A phenylalanine on a loop of the DUF6950 domain-containing protein from Ascidiaceihabitans marks the place where both chains of an antibody Fv meet this target. The structures and binding outcomes described here are all computed predictions, not measurements.

Target: MTFTRLPDWRKHLLAYLQQTARTPFEEGLNDCALFVAGGVLAMTGHDFAAPYRGQYSTTVGGMRLLRDNGFADHIALAKSHLPTKPLAFANVGDAAVMPSSDGPALGIVQGPNVYVLAPSGLAHLPLTNATEILGV

Starting Fv: VH: QVQLQESGPGLVKPSETLSLTCTVSGYSLDDIIAWNWIRQPFGKGLEWMGYIYKDGSTEFNPSLKNRVTISRDTSKNQFSLKLSSVTAADTAVYYCARFIAYEGIFYWGQGTTVTVSS VL: DIQMTQSPSSLSASVGDRVTITCRASQDDSDDLNWYQQKPGKAPKLLIYYTDRLESGVPSRFSGSGSGTDYTFTISSLQPEDIATYFCQQTVYYPPTFGGGTKLEIK

Backbone model:
Amino acid sequence: MTFTRLPDWRKHLLAYLQQTARTPFEEGLNDCALFVAGGVLAMTGHDFAAPYRGQYSTTVGGMRLLRDNGFADHIALAKSHLPTKPLAFANVGDAAVMPSSDGPALGIVQGPNVYVLAPSGLAHLPLTNATEILGV
Amino acid sequence: QVQLQESGPGLVKPSETLSLTCTVSGYSLDDIIAWNWIRQPFGKGLEWMGYIYKDGSTEFNPSLKNRVTISRDTSKNQFSLKLSSVTAADTAVYYCARFIAYEGIFYWGQGTTVTVSS
Amino acid sequence: DIQMTQSPSSLSASVGDRVTITCRASQDDSDDLNWYQQKPGKAPKLLIYYTDRLESGVPSRFSGSGSGTDYTFTISSLQPEDIATYFCQQTVYYPPTFGGGTKLEIK
């Protein structure tokens, strides 16, 4: 399935990022597993995480729910909905797979940086750290 | 500031390999920039051919069916294009260009004309 | 691939005229469209990015507008030095693609 960005997608994405920065981290509602899906929802109107949103309250519960639906993790879920594209063609709003000490994270491209959501809040990492880009 | 200059033979015979070099000045190939080849057949639109990224990885336009190779020589600050099995349809002006991903903008060299003819 | 259909393919106008060139994307380009000017024998030069933002040093007679799939490039008062071919470009979708160009001539 291919998603198409809304006409005002930049405005929608900015509003989403601002809201996320002000919203407390909460498993099942505003967490690292839902962050990129929320961005895609803001830009396209389509929520590929809709079956999971509001359906768990712990990290373990979220991971079990994904595995029961055939996905090893939230990155596998995102890859099932978003096509891979070359690193050099990353655009604002695309998803990026970012290496970290705790394993790969998923973020939203916002220029030379990628936003990632962690329990400590919204953080920025260099786009040049990305190992994969998923097109939105 | 940053300058890109294409060089190579202006005439290539059908079925042979077209080979071009882009010499970069004012900027290092090792920076976070994708280095591209784009061509323009006479009276037609521009076609992106492929790039080489700062880590040496490459991507090519699928339409060119594995005929394209892009390589670099960082000691000479150059990157190169090879297009195999050329036909008259490959006659074009060839540009090298730099591209910064999140900007979505190409910055072009001067261009060099290559004619494919017997 | 996203096709960029540009019209007209050629255009002849007088100095002082308002000139309009259109570009249509085969899919919603999400307002992320660039315009380049290519003077005879020269490489393309960026004029407008992000649909309507002027590149530094570009005269204010150049402008862009549009959304979704339909985009417009305008020269408000044509000058003799504006003889060129003009191209649109999208980069939202891989691979990047260009319009077929509009050759602009002065009567």
């Amino acid at each position: 399935m291919t998603f198409t960005r809304l006409p005002d997608w930049r405005k929608h994405l900015l509003a989403y990022l601002q809201q996320t920065a002000r919203t407390p981290f909460e498993e099942g509602l505003n967490d690292c597993a839902l962050f990129v899906a929320g961005g895609v929802l803001a830009m396209t109107g389509h929520d590929f995480a809709a079956p999971y949103r509001g359906q768990y309250s712990t990290t373990v519960g979220g991971m079990r729910l994904l595995r029961d639906n055939g996905f090893a993790d939230h990155i596998a879920l995102a890859k099932s909905h978003l096509p891979t594209k070359p690193l050099a063609f990353a655009n604002v709003g695309d998803a990026a797979v970012m290496p970290s000490s705790d394993g790969p994270a998923l973020g939203i491209v916002q220029g030379p940086n990628v936003y990632v959501l962690a329990p400590s809040g919204l953080a920025h990492l260099p786009l040049t750290n990305a190992t994969e880009i998923l097109g939105v | 500031q940053v300058q890109l200059q294409e060089s190579g033979p202006g005439l290539v015979k059908p079925s042979e390999t077209l080979s071009l070099t882009c010499t970069v000045s004012g900027y290092s190939l090792d920076d976070i920039i994708a280095w591209n080849w784009i061509r323009q057949p006479f009276g037609k639109g521009l076609e992106w051919m492929g790039y080489i990224y700062k880590d040496g990885s490459t991507e090519f336009n699928p339409s060119l069916k594995n005929r394209v190779t892009i390589s670099r020589d960082t000691s000479k600050n150059q990157f190169s294009l090879k297009l195999s099995s050329v036909t008259a349809a490959d006659t074009a002006v060839y540009y090298c260009a730099r591209f910064i991903a999140y900007e979505g903008i190409f910055y072009w060299g001067q261009g060099t004309t290559v004619t494919v003819s017997s | 691939d996203i096709q960029m259909t540009q019209s007209p393919s050629s255009l002849s106008a007088s100095v002082g005229d308002r000139v309009t060139i259109t570009c249509r994307a085969s899919q919603d380009d999400s307002d992320d469209l660039n315009w380049y000017q290519q003077k005879p024998g020269k490489a393309p030069k960026l004029l407008i990015y992000y649909t309507d933002r002027l590149e530094s040093g570009v005269p204010s007679r150049f402008s862009g507008s549009g959304s979704g799939t339909d985009y417009t490039f305008t020269i408000s008062s044509l000058q003799p030095e504006d003889i060129a071919t003009y191209f649109c470009q999208q980069t939202v979708y891989y691979p990047p693609t260009f319009g077929g160009g509009t050759k602009l001539e002065i009567k």

Numbering runs sequentially along each chain. Antibody residues are marked HC (heavy chain) or LC (light chain), and unmarked numbered residues are the target's. Initially, target Phe89 lies against HC Trp48, HC Tyr51, HC Phe99, LC Tyr94 and LC Pro96. The first LC loop reaches Thr4, Arg5, Trp9 and Arg10, while HC Tyr102 covers Gly111 and Pro112. Each design is made from, and compared with, the best so far, called the parent.

The first design carries HC Tyr51Val + LC Pro96Met and is predicted to bind more weakly than the parent. Both original residues touch Phe89, and the tyrosine also covers Pro86 and Ala88. Shrinking one and lengthening the other may spoil that fit, but the variant has no reliable modelled position and the effects cannot be separated.

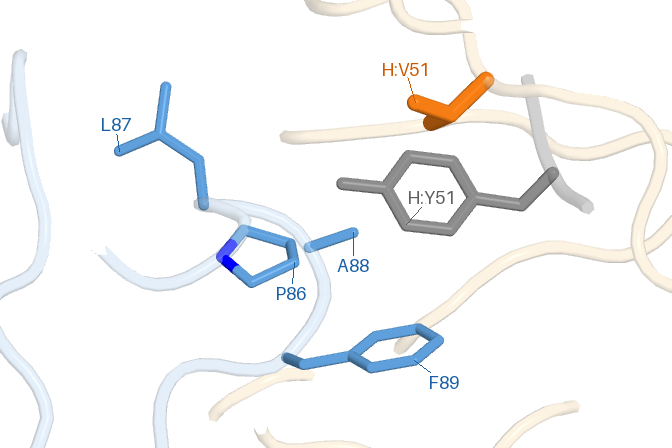
HC Tyr51Val beside target Pro86 to Phe89, with the old side chain gray, the new one orange and target residues blue. Only one of the repeated predictions is pictured each time, with dashes for its possible hydrogen bonds; the text goes by what most predictions agree on, which may be fewer bonds.

HC Tyr51Arg leaves the Fv a weaker predicted binder. Its placement is again uncertain, but a flexible, charged side chain is plausibly a poor substitute for a ring against nonpolar Pro86, Ala88 and Phe89.

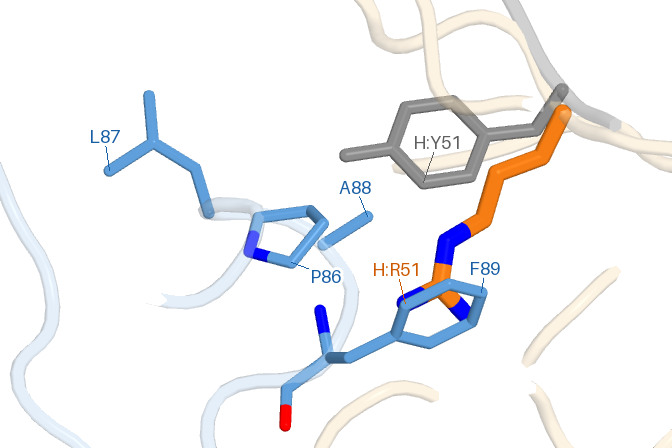
HC Tyr51Arg laid onto the parent's pose, near target Pro86 to Phe89.

The HC Ala34Leu + LC Asp32Gly variant loses computed affinity. In the parent, the alanine only grazes Ala88, and the aspartate brushes Arg10 and Asn91. Leucine might crowd the interface or glycine loosen its loop, but there is no dependable structure to decide the matter.

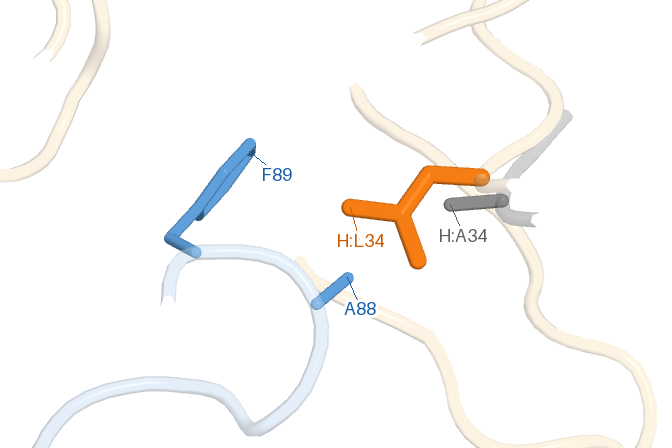
HC Ala34Leu laid onto the parent's pose, near target Ala88 and Phe89.

LC Asp32Phe seems to enhance predicted affinity, and this design becomes the parent. Where aspartate made only glancing contact, the ring rests against Trp9 and Asn91, and neighbouring LC Asp31 gains a salt bridge to Arg10. The benefit probably comes from covering the tryptophan with nonpolar surface while the adjacent acid pairs with the arginine.

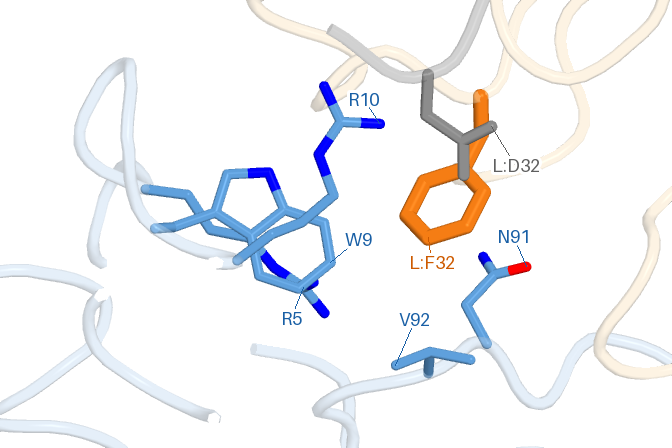
LC Asp32Phe among target Arg5, Trp9, Arg10, Asn91 and Val92.

With HC Tyr51Phe, the Fv is expected to bind far more weakly than the parent. The ring that lay on Pro86, Ala88 and Phe89 loses only its hydroxyl, yet the complex can no longer be modelled with confidence. The hydroxyl appears to matter, although the parent's contacts do not show why.

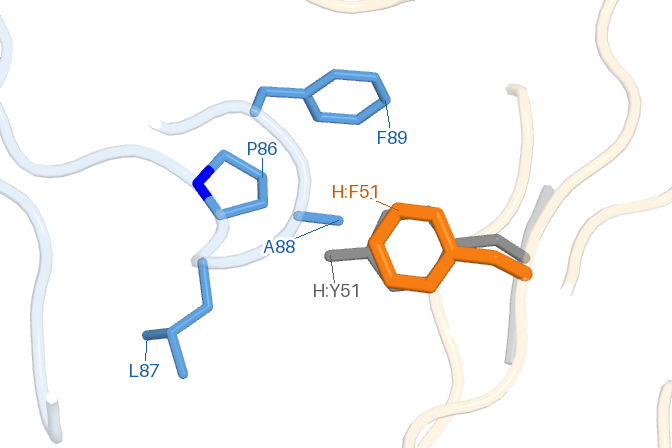
HC Tyr51Phe beside target Pro86, Leu87, Ala88 and Phe89.

LC Tyr94Pro makes the Fv a stronger predicted binder and is kept. Proline touches Pro86 and Phe89, as tyrosine did. Elsewhere, LC Tyr93 settles against Lys85 and LC Tyr50 gains a backbone hydrogen bond with Arg10, while HC Trp48 leaves Phe89 and HC Tyr51 leaves Pro86. Proline restricts the backbone and may hold the third LC loop in a favorable shape.

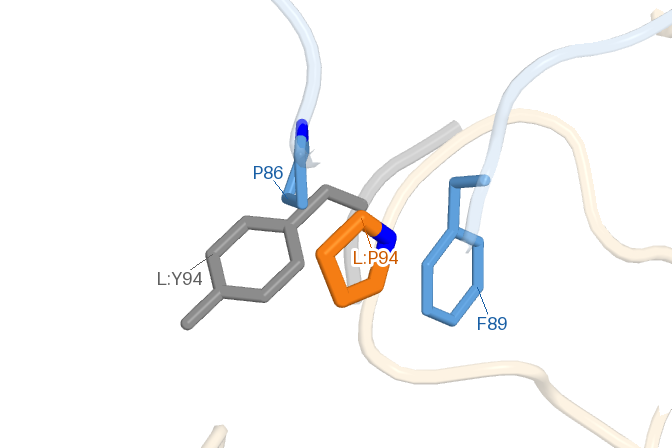
LC Tyr94Pro beside target Pro86 and Phe89.

The HC Ala101Leu variant loses modelled affinity. Leucine, in the third HC loop, retains alanine's contact with Ala88 and also reaches Leu127. The contacts do not explain the loss, but they show that touching more of the target need not help.

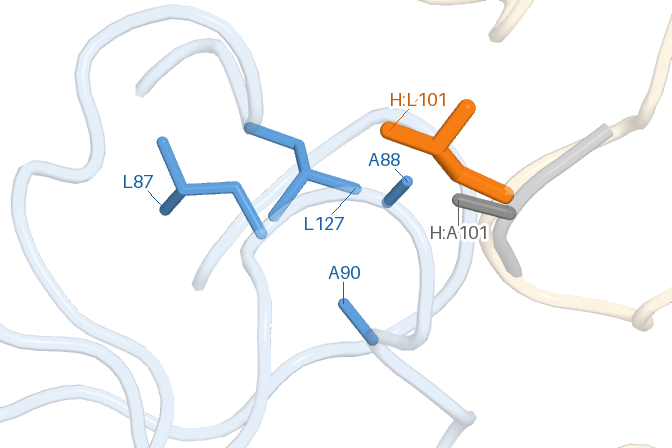
HC Ala101Leu near target Leu87, Ala88, Ala90 and Leu127.

HC Ala34Val + HC Tyr102Thr seems to diminish predicted affinity greatly. Valine sits more firmly on Ala88, but threonine keeps only Gly111, giving up the tyrosine's contact with Pro112 and its main-chain hydrogen bond with Ala90. LC Thr91 also loses its backbone hydrogen bond with Asn91. Removal of the broad ring is a plausible cause, though the valine may contribute.

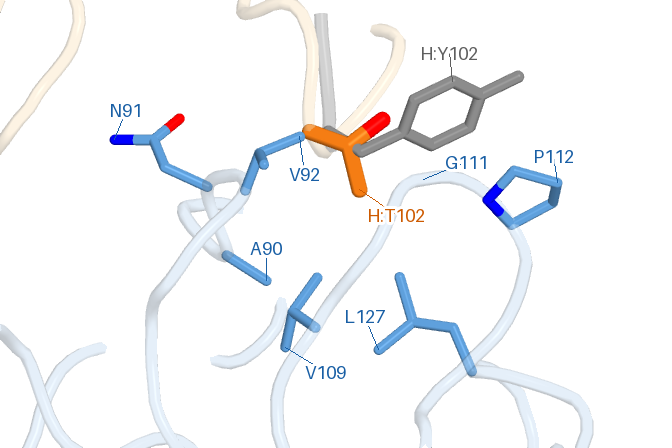
HC Tyr102Thr near target Ala90, Gly111, Pro112 and Leu127.

The design with LC Val92Lys + LC Pro96Ala is predicted to bind more strongly than the parent and replaces it. Lysine preserves the backbone hydrogen bond with Lys85 and adds a hydrogen bond to the main chain of Val136, despite approaching positively charged Arg5. Alanine touches Phe89, as proline did. The new bond may outweigh the repulsion, but either change could supply the gain.

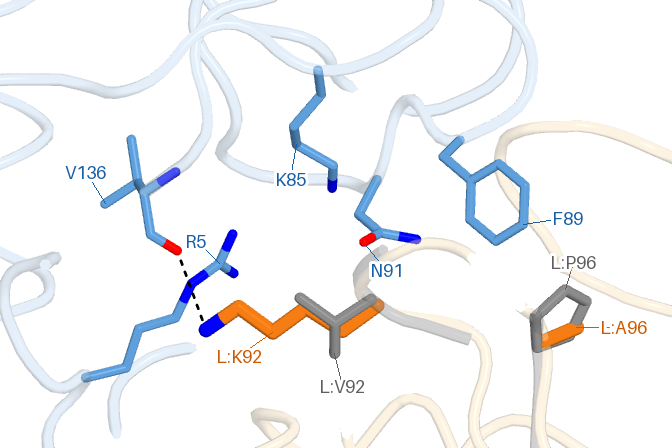
LC Val92Lys + LC Pro96Ala near target Arg5, Lys85, Phe89 and Val136.

LC Lys92Val + LC Pro94Tyr leaves a much weaker predicted binder. These reversions remove the bond to Val136, and the restored tyrosine meets Pro86 but not Phe89. HC Ile32 also parts from Thr128, and LC hydrogen bonds with Trp9 and Arg10 disappear. Such scattered losses suggest that this loop helps seat the whole Fv.

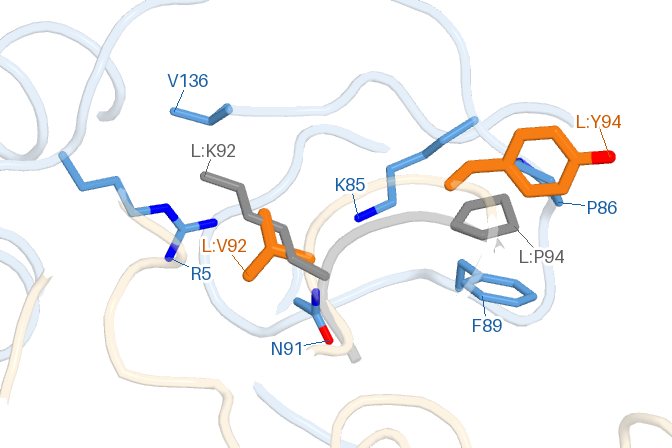
LC Lys92Val + LC Pro94Tyr near target Lys85, Pro86, Phe89 and Val136.

The LC Ser30Thr + LC Thr91Lys variant suffers a large loss of computed affinity. The serine lay against Arg5, whereas its replacement finds no lasting contact. Lysine turns a light touch on Phe89 and Asn91 into packing and a hydrogen bond with Asn91, but LC Phe32 loses contact with target Val92. Either position may have little room for extra bulk.

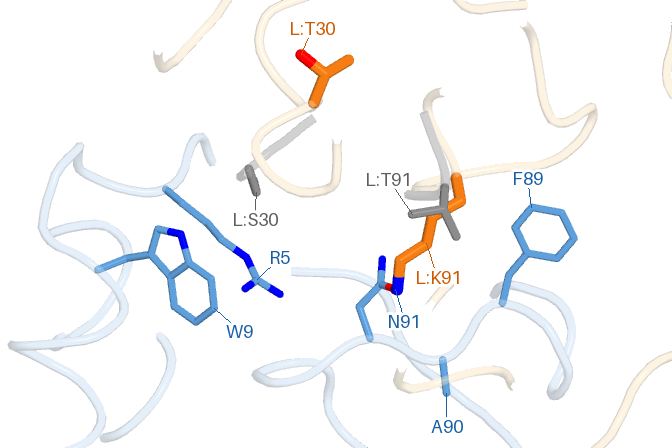
LC Ser30Thr + LC Thr91Lys near target Arg5, Trp9, Phe89 and Asn91.

HC Tyr102His + LC Lys92Asn seems to leave predicted affinity about intact, and the parent stays. Histidine still covers Gly111 and Pro112, though not Leu127. Asparagine gives up the Val136 bond but escapes the repulsion from Arg5 and hydrogen-bonds to Lys85 and Asn91. Both may be adequate substitutes, or their effects may cancel.

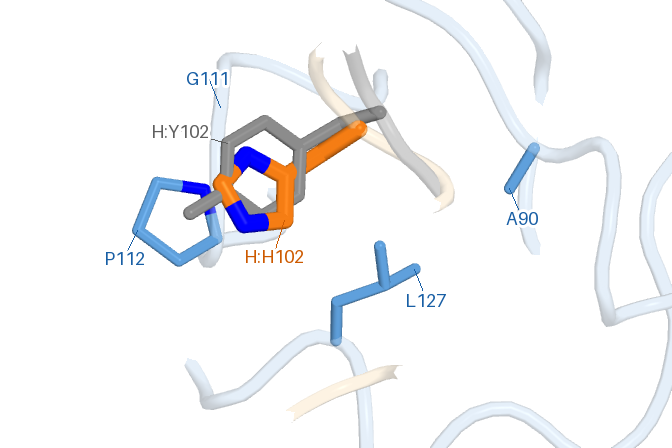
HC Tyr102His near target Ala90, Gly111, Pro112 and Leu127.

With HC Phe99Arg + LC Asp29Ile, the Fv is expected to bind more strongly, and both changes are carried forward. Arginine maintains the packing against Phe89 and adds a hydrogen bond to the backbone of Ala88, a double role suited to its long stem and polar tip. Neither residue at LC position 29 holds a contact with the target, but nearby LC Phe32 now meets Arg5, so isoleucine could be helping indirectly.

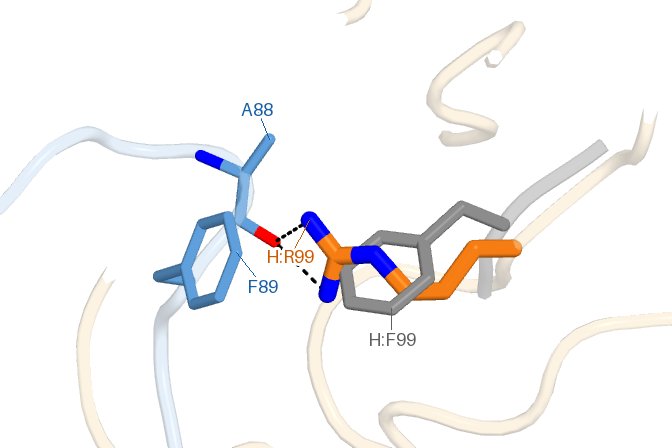
HC Phe99Arg beside target Ala88 and Phe89.

LC Ser30Val leaves the Fv a far weaker predicted binder. Valine keeps both the Arg5 contact and the backbone hydrogen bond with Trp9, while LC Asp28 comes away from Thr4. That hardly explains so large a loss, though a branched side chain may strain a loop that accommodates serine.

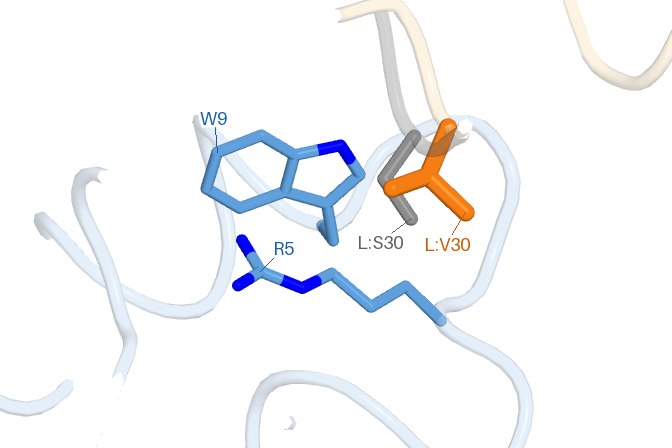
LC Ser30Val beside target Arg5 and Trp9.

The LC Ser30Gln + LC Tyr93Ile variant loses modelled affinity. Isoleucine, like tyrosine, only skims Phe89. Glutamine stays on Arg5 but trades the Trp9 bond for one to the backbone of Val136. LC Lys92 leaves Val136 and Arg5 and gains a backbone hydrogen bond with Asn91, and LC Asp28 again loses Thr4. The glutamine may simply displace a partner that Val136 already had.

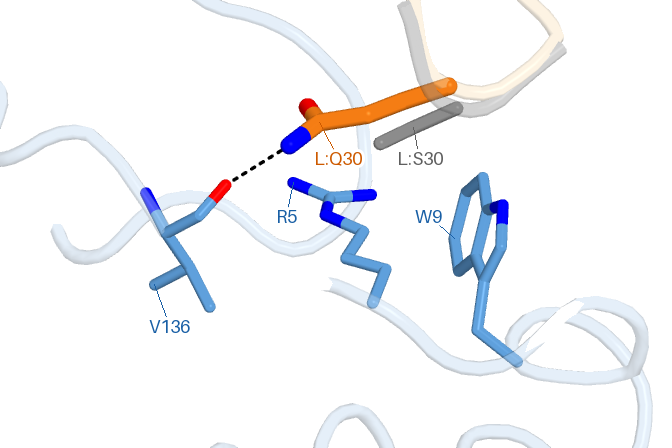
LC Ser30Gln near target Arg5, Trp9 and Val136.

HC Tyr53Leu + HC Ala101Leu appears to leave computed affinity roughly unchanged and is not adopted. HC Leu53 holds Leu87 but loses Ala88, while HC Leu101 touches Ala88 as alanine did, this time without reaching Leu127. Since HC Ala101Leu alone was unfavorable in an earlier parent, its cost probably depends on its surroundings.

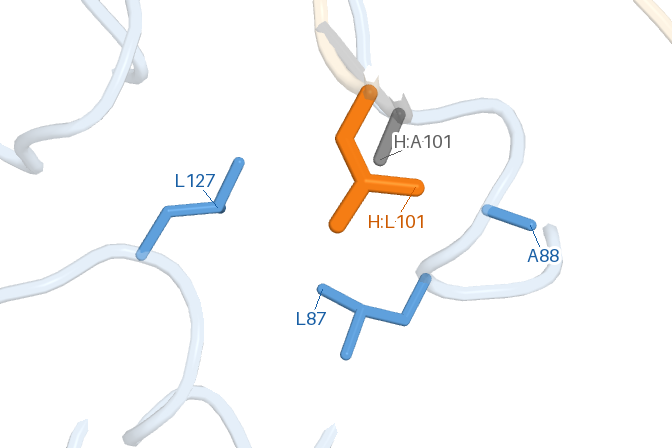
HC Ala101Leu near target Leu87, Ala88 and Leu127.

The design with HC Tyr102Leu + LC Thr91Arg is predicted to bind far more weakly than the parent. The tyrosine spanned Gly111, Pro112 and Leu127, and the threonine made a backbone hydrogen bond with Asn91. No trustworthy arrangement emerges for their replacements. The result echoes earlier losses involving these positions, without isolating either.

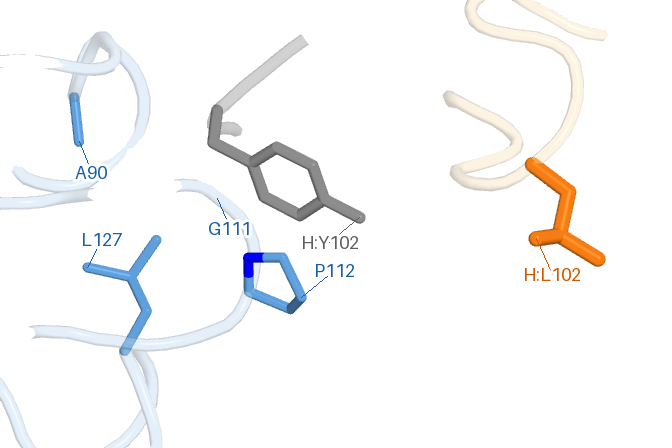
HC Tyr102Leu laid onto the parent's pose, near target Ala90, Gly111, Pro112 and Leu127.

The best design overall combines HC Phe99Arg + LC Asp29Ile + LC Asp32Phe + LC Val92Lys + LC Tyr94Pro + LC Pro96Ala. Its interface is modelled with confidence, and it is predicted to bind far more strongly than the starting Fv.

Final Fv: VH: QVQLQESGPGLVKPSETLSLTCTVSGYSLDDIIAWNWIRQPFGKGLEWMGYIYKDGSTEFNPSLKNRVTISRDTSKNQFSLKLSSVTAADTAVYYCARRIAYEGIFYWGQGTTVTVSS VL: DIQMTQSPSSLSASVGDRVTITCRASQDISDFLNWYQQKPGKAPKLLIYYTDRLESGVPSRFSGSGSGTDYTFTISSLQPEDIATYFCQQTKYPPATFGGGTKLEIK

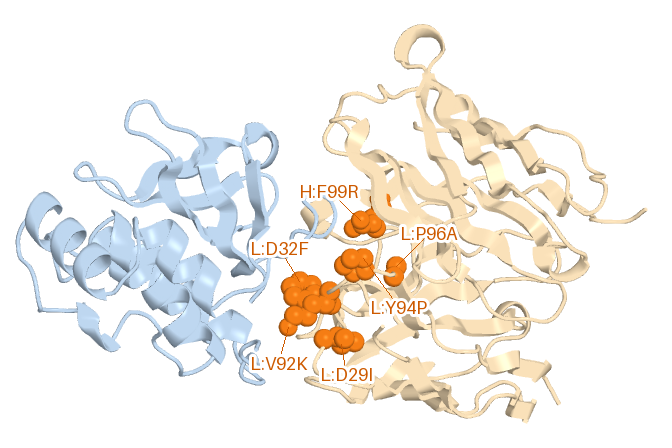
The final complex, with the target pale blue, the Fv pale orange and side chains that differ from the start as orange spheres.

The predictions favor a binder that closely surrounds the target loop from Pro86 to Phe89. Tyrosine is preferred at HC position 51, where even phenylalanine fares badly, and proline at LC position 94. Arginine at HC position 99 and lysine at LC position 92 add hydrogen bonds to the target backbone, although each enters alongside another change. At Trp9 and Arg10, the models favor phenylalanine at LC position 32 and a small serine at LC position 30, with LC Asp31 and LC Asp52 supplying salt bridges. Over Gly111 and Pro112, an aromatic ring at HC position 102 appears most suitable.

The same predictions argue against replacing HC Tyr51 or enlarging LC Ser30. Less certainly, because the evidence comes from paired changes, they also discourage long basic side chains at LC position 91, extra bulk at HC position 34 and loss of the ring at HC position 102.